Designing a minibinder against a putative halobacterial nucleotidyltransferase

The target, a putative nucleotidyltransferase from Halobacteria (possibly a single domain of it): MASSVDSTADSVDVDGLRTVLDRENVVFAVLFGSHARGEATDRSDVDIAIQFSPELDAVDRFRCRNRIDATLQAHADGFVDVSDLASLPTGVAYAALRDGTVLTGEETAVESHRSELEAETETDNTDATAFIDRLARGDT

The starting binder, a helical protein of 71 residues: MSLSLEILALIFRVAYYASAGREEEADEAAEELAEEARREGLPSEEAYEEFYRLYAELSRRYRERRLRRRR

The site is a mostly helical stretch of the target, where the aromatic ring of F62 lies among the arginines R61, R63, R65 and R67. From the binder's third helix, Y48, F51 and Y52 pack on F62, while E45 forms a salt bridge with target R61 and Y55 hydrogen-bonds to target D69. On the binder's second helix, D27 and E31 pair with target R63, and E23 hydrogen-bonds to target T71. The first helix meets target N66 through V14.

All structures and changes in binding described here are computed, and none has been checked by measurement. Each mutant is compared with the baseline, the best design up to that point.

1. Q: What does Y52->R, in the binder's third helix, do to binding? A: The modelled interaction gets much weaker. The tyrosine packs on target F62 and R65, whereas the mutant has no reliable placement on the target. Arginine probably suits this spot poorly because it removes an aromatic ring and brings positive charge close to R65.

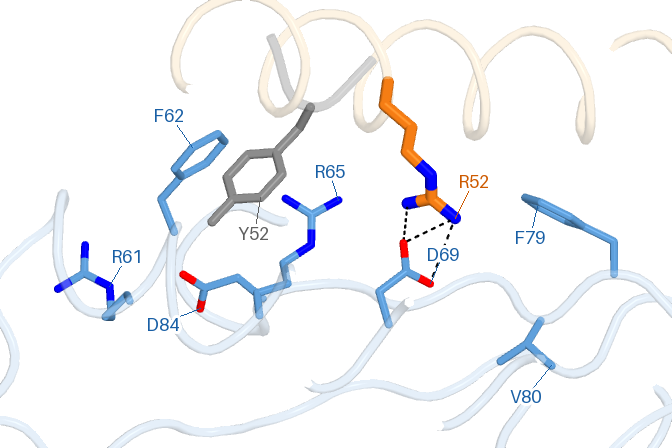
Y52->R near target R61, F62, R65 and D69, with the old side chain in gray, the new one in orange and target residues in blue. Dashes in these pictures mark polar contacts in a single prediction; only those that persist from model to model count as bonds in the text.

2. Q: How does V14->R, in the binder's first helix, fare? A: It weakens the modelled interaction. Valine rests against target N66, and with arginine the prediction settles on no clear arrangement. A long, positive side chain may be hard to accommodate beside this arginine-rich helix.

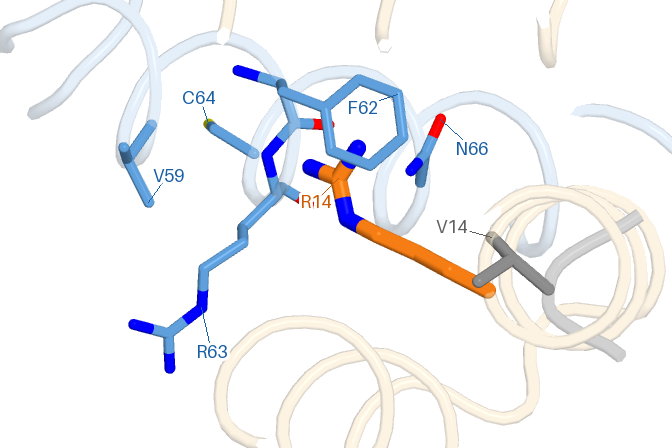
V14->R near target F62, R63 and N66, with the mutant overlaid on the baseline's pose.

3. Q: What happens with Y52->M? A: The modelled interaction is weaker. Methionine is hydrophobic and uncharged, yet no dependable complex emerges. This suggests that a flexible chain cannot replace the flat face that tyrosine presents to target F62 and R65.

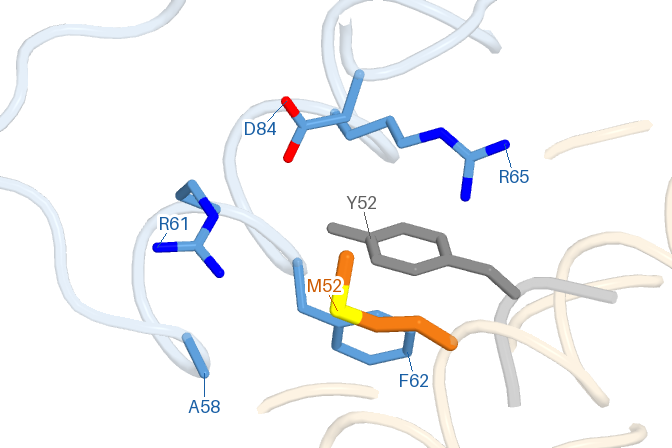
Y52->M beside target R61, F62 and R65.

4. Q: And with Y52->W? A: The modelled interaction becomes much stronger, and this mutant is the new baseline. Tryptophan keeps the packing on target F62 and R65 and extends it to N66 and D69. The binder also shifts: its A34 meets target V59, its R38 forms a salt bridge with target D57, and its Y48 trades target V59 for R61. Taken with the arginine and methionine results, this suggests that position 52 rewards a broad aromatic surface, which can lie against both a phenyl ring and an arginine side chain.

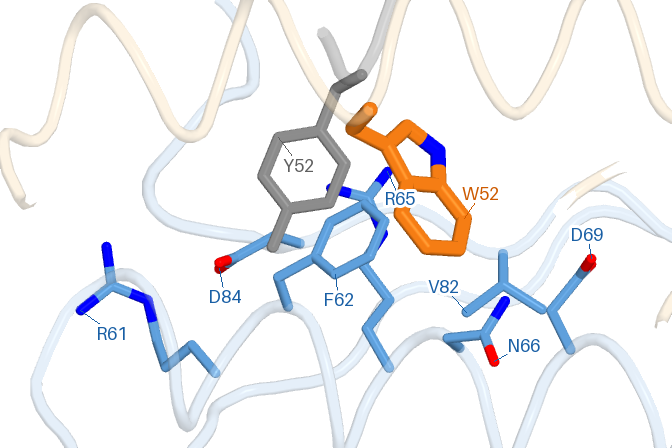
Y52->W with target F62, R65, N66 and D69.

5. Q: What is the effect of Y48->L, one turn earlier on the same helix? A: A large drop in the strength of the modelled interaction follows. In the baseline, Y48 packs on target A58, R61, F62 and D84 and hydrogen-bonds to R65 and D84. Leucine is shorter and has no hydroxyl, which may be why the mutant cannot be placed with confidence.

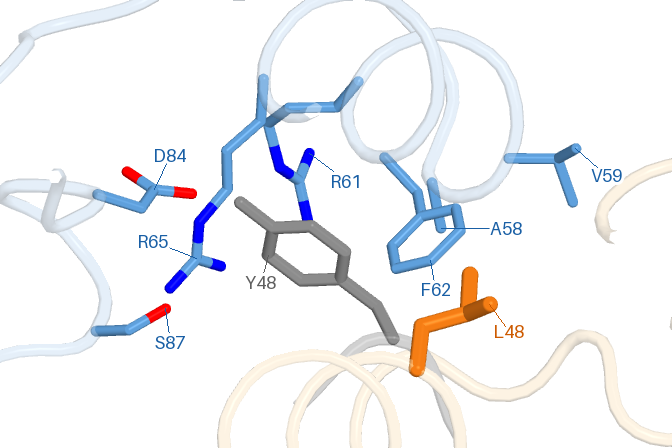
Y48->L among target A58, R61, F62, R65 and D84.

6. Q: How does the binder respond to E45->V, near the start of its third helix? A: Its modelled interaction with the target gets far weaker. Glutamate forms a salt bridge with target R61, which valine cannot do, and the binding geometry becomes uncertain. Losing that charge pair is a likely cause, and valine's low preference for helices may add to it.

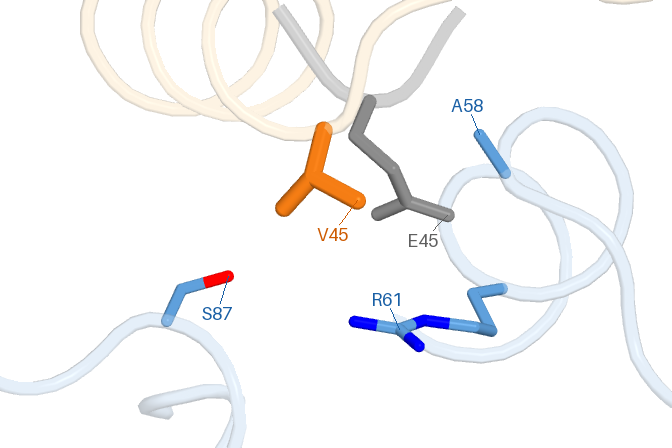
E45->V near target A58, R61 and S87.

7. Q: What comes of D27->Y in the binder's second helix? A: The modelled interaction weakens sharply. Aspartate forms salt bridges with target R63 and R67 and also packs on R67, while the mutant yields no trustworthy pose. Aromatic rings can stack on arginine, but here a compact negative group seems to be the better partner.

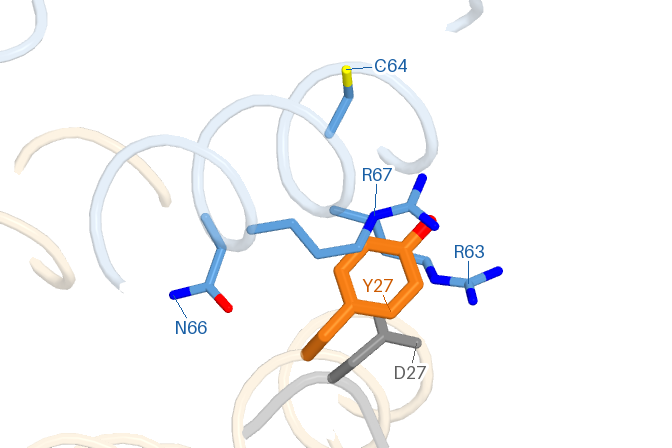
D27->Y near target R63, N66 and R67, with the mutant overlaid on the baseline's pose.

8. Q: What about E23->Y, a turn earlier in that helix? A: The result is a much weaker modelled interaction. Glutamate hydrogen-bonds to target T71 and packs against it, whereas tyrosine packs on target A70 instead. Elsewhere, binder E49 gains a hydrogen bond to target S87. The new contacts apparently do not make up for the polar hold on T71.

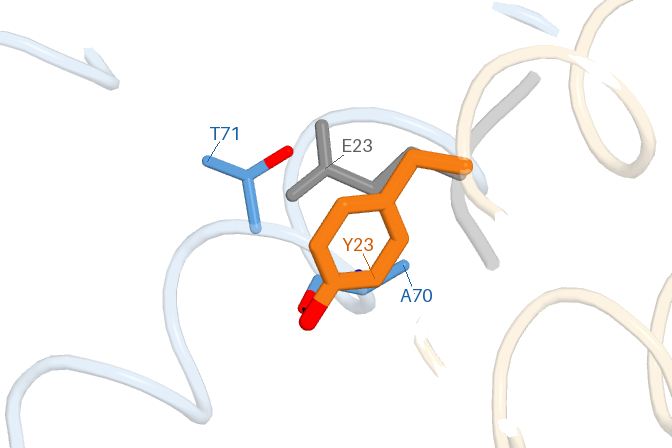
E23->Y beside target A70 and T71.

9. Q: How does Y48->E compare with the baseline? A: Its modelled interaction is far weaker. Glutamate might in principle pair with target R61 or R65, but no convincing complex forms. It probably sacrifices the ring's packing on A58 and F62 while putting negative charge near target D84, a hydrogen-bond partner of the tyrosine.

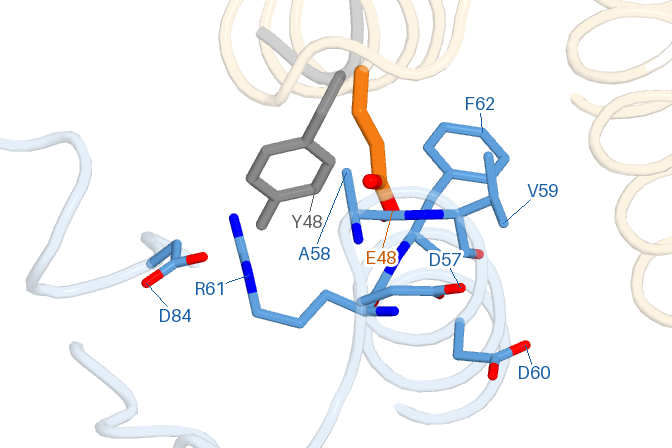
Y48->E near target A58, R61, F62 and D84, with the mutant overlaid on the baseline's pose.

10. Q: What does S44->T do in the loop before the binder's third helix? A: It strengthens the modelled interaction, so T44 joins W52 in the baseline. Threonine adds a methyl group, but both residues only graze target A58. The contacts do not explain the gain.

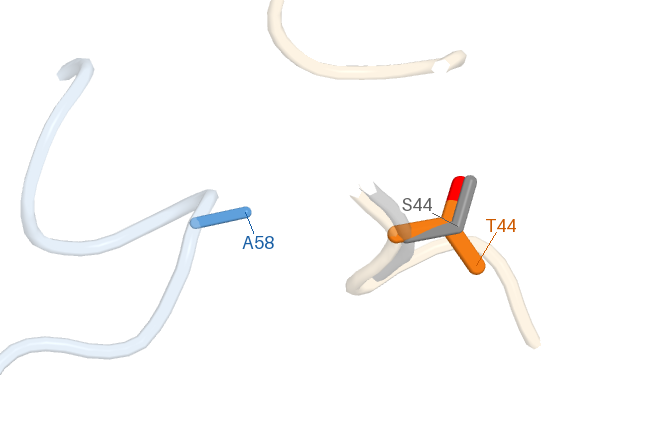
S44->T next to target A58.

11. Q: How does V14->R behave alongside W52 and T44? A: The modelled interaction gets much weaker. Valine now only brushes target N66, yet arginine again leaves the binder without a well-defined position. With so little contact to lose, the trouble probably lies in the added bulk or charge.

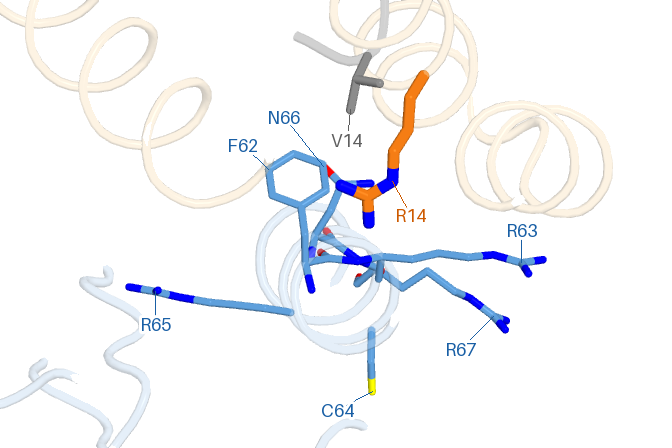
V14->R near target R63, R65, N66 and R67, with the mutant overlaid on the baseline's pose.

12. Q: What happens when D27->E, R38->E and T44->S are combined? A: Together they greatly weaken the modelled interaction. In the baseline, D27 pairs with target R63 and packs on R67. R38, also on the second helix, pairs with target D57 and D60 and packs on V59, and T44 skims target A58. The mutant adopts a different pose in which none of the new residues keeps a consistent contact. Returning to serine undoes an earlier gain, but the shares of the other two substitutions cannot be separated.

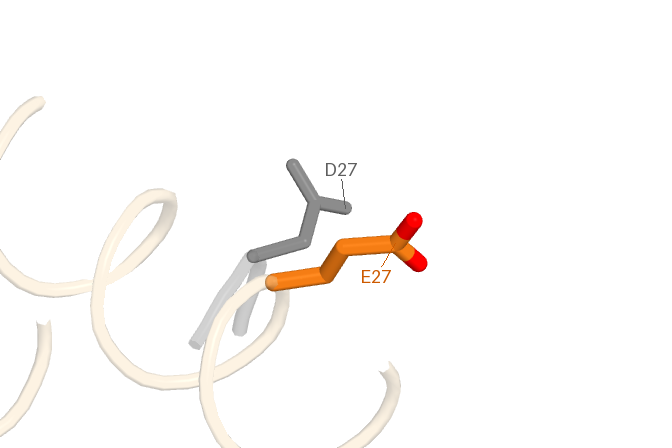
D27->E, with the old binder overlaid on the new pose and no target residue near enough to draw.

13. Q: What does Y48->L do with T44 in place? A: The modelled interaction is weaker than the baseline's. This time there is a pose to examine: leucine packs on target A58, V59 and F62, without tyrosine's contact with R61 or its hydrogen bonds to R65 and D84. The binder shifts, bringing its I11 onto target F62 and its V14 onto F62 and R63. Meanwhile its second helix loses the hydrogen bond from E23 to target T71, the packing of D27 on R67 and that of A30 on R63. The added packing seems too little to repay these losses.

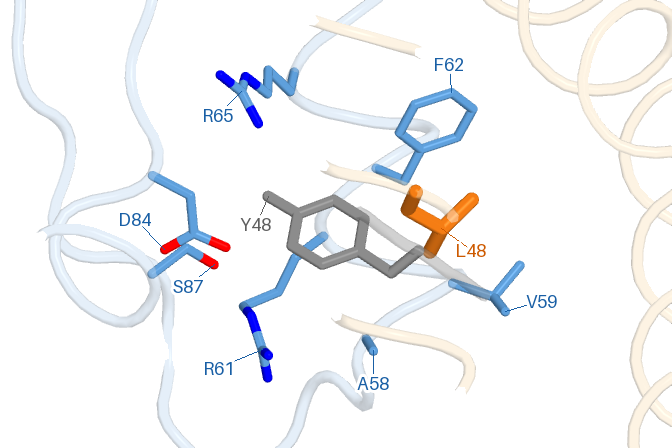
Y48->L with target A58, V59, F62, R65 and D84.

14. Q: What is the joint effect of R38->E, Y48->L and S59->K? A: The modelled interaction gets stronger, and all three substitutions enter the baseline. Binder S59, on the third helix, has no lasting contact. Lysine there forms a salt bridge with target D69, hydrogen-bonds to Q73 and the backbone of V80, and packs on Q73 and F79. Binder E38 gives up arginine's salt bridges with target D57 and D60 for one with R63 and still packs on V59, though it sits near the like charge of D60. Binder L48 again covers target A58, V59 and F62.
As the pose shifts, binder E23 moves its hydrogen bond from target T71 to H75, and binder A26 meets target A70. Binder D27 gains packing on target T71 but loses its salt bridge with R63 and its packing on R67. Since Y48->L alone is unfavorable, the gain seems to need one or both of its companions. The lysine's contacts make it a plausible contributor, but no mutant isolates it.

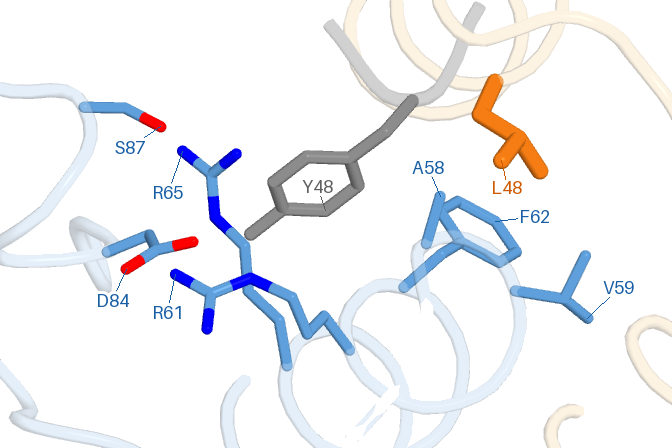
Y48->L, one of this mutant's substitutions, among target A58, V59, F62 and R65.

15. Q: What follows from A56->S in the binder's third helix? A: A weaker modelled interaction results. Alanine and serine alike make only a glancing contact with target F79, so the contacts offer no explanation. Serine's lower helix propensity is one possibility.

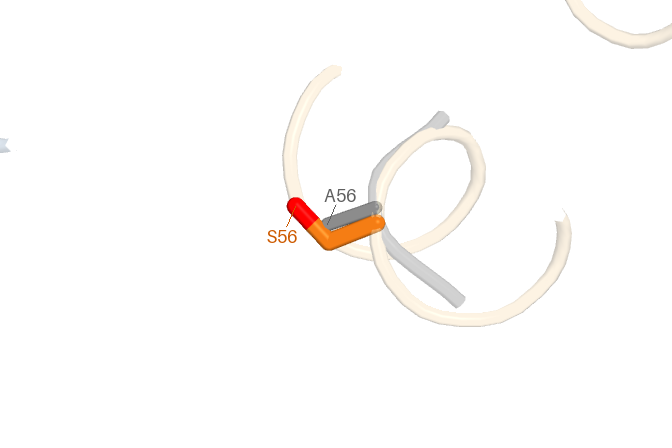
A56->S, with no target residue near enough to draw.

16. Q: How do F12->R, V14->R and D27->E act together? A: The modelled interaction becomes far weaker, and the pose is no longer reliable. In the baseline, F12 on the first helix has no regular contact with the target, and V14 lightly touches target N66 and A70. D27 pairs with target R67 and packs on T71. The loss agrees with the earlier results for V14->R, but it cannot be assigned to any one substitution.

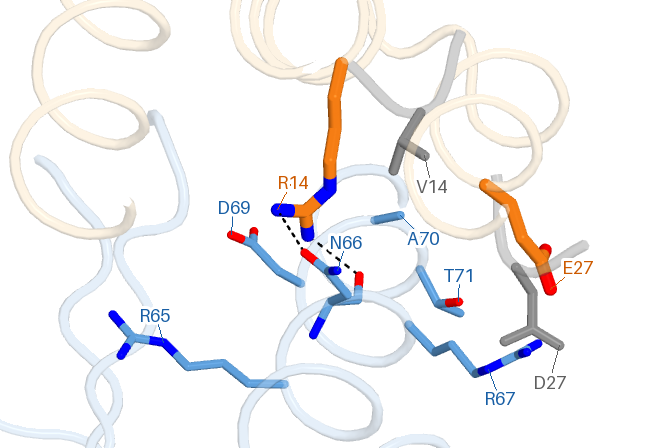
V14->R and D27->E near target N66, R67, A70 and T71.

The best design is mutant 14, which carries R38->E, S44->T, Y48->L, Y52->W and S59->K. Its modelled interaction is much stronger than the starting binder's, and its interface is predicted with confidence.

Its sequence: MSLSLEILALIFRVAYYASAGREEEADEAAEELAEEAEREGLPTEEALEEFWRLYAELKRRYRERRLRRRR

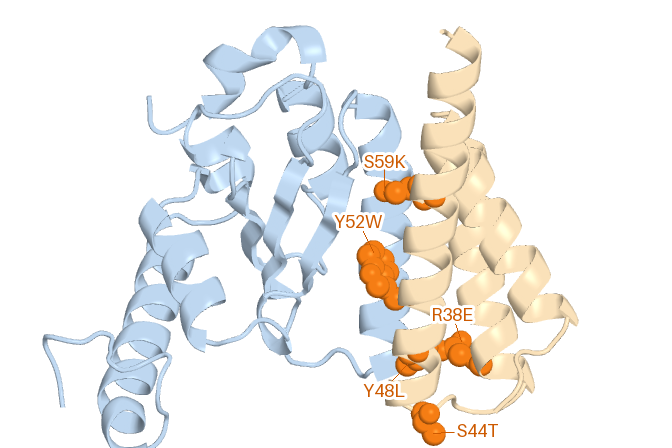
The final complex, with the target in pale blue, the binder in pale orange and side chains that differ from the start as orange spheres.

For this target, the predictions favor hydrophobic cover over F62, supplied by binder L33, L48 and F51, and a large aromatic residue at binder position 52, where tryptophan lies across target R65, N66 and D69. Position 48 depends on context: tyrosine is preferred when it alone is varied, and leucine comes out ahead only together with E38 and K59.

Around that core, the predictions favor complementary charges and hydrogen bonds. On the binder's second helix, the acidic D27, E31 and E38 face target R63 and R67, and E23 reaches target H75. On its third helix, Y55 and K59 engage target D69, K59 also reaches Q73, F79 and V80, and R60 pairs with target D45. Glutamate at binder position 45, threonine at 44 and alanine at 56 are each preferred to the one alternative tried.

The predictions disfavor arginine at binder positions 14 and 52, methionine at 52, glutamate at 48, and tyrosine in place of the acidic residues at 23 and 27.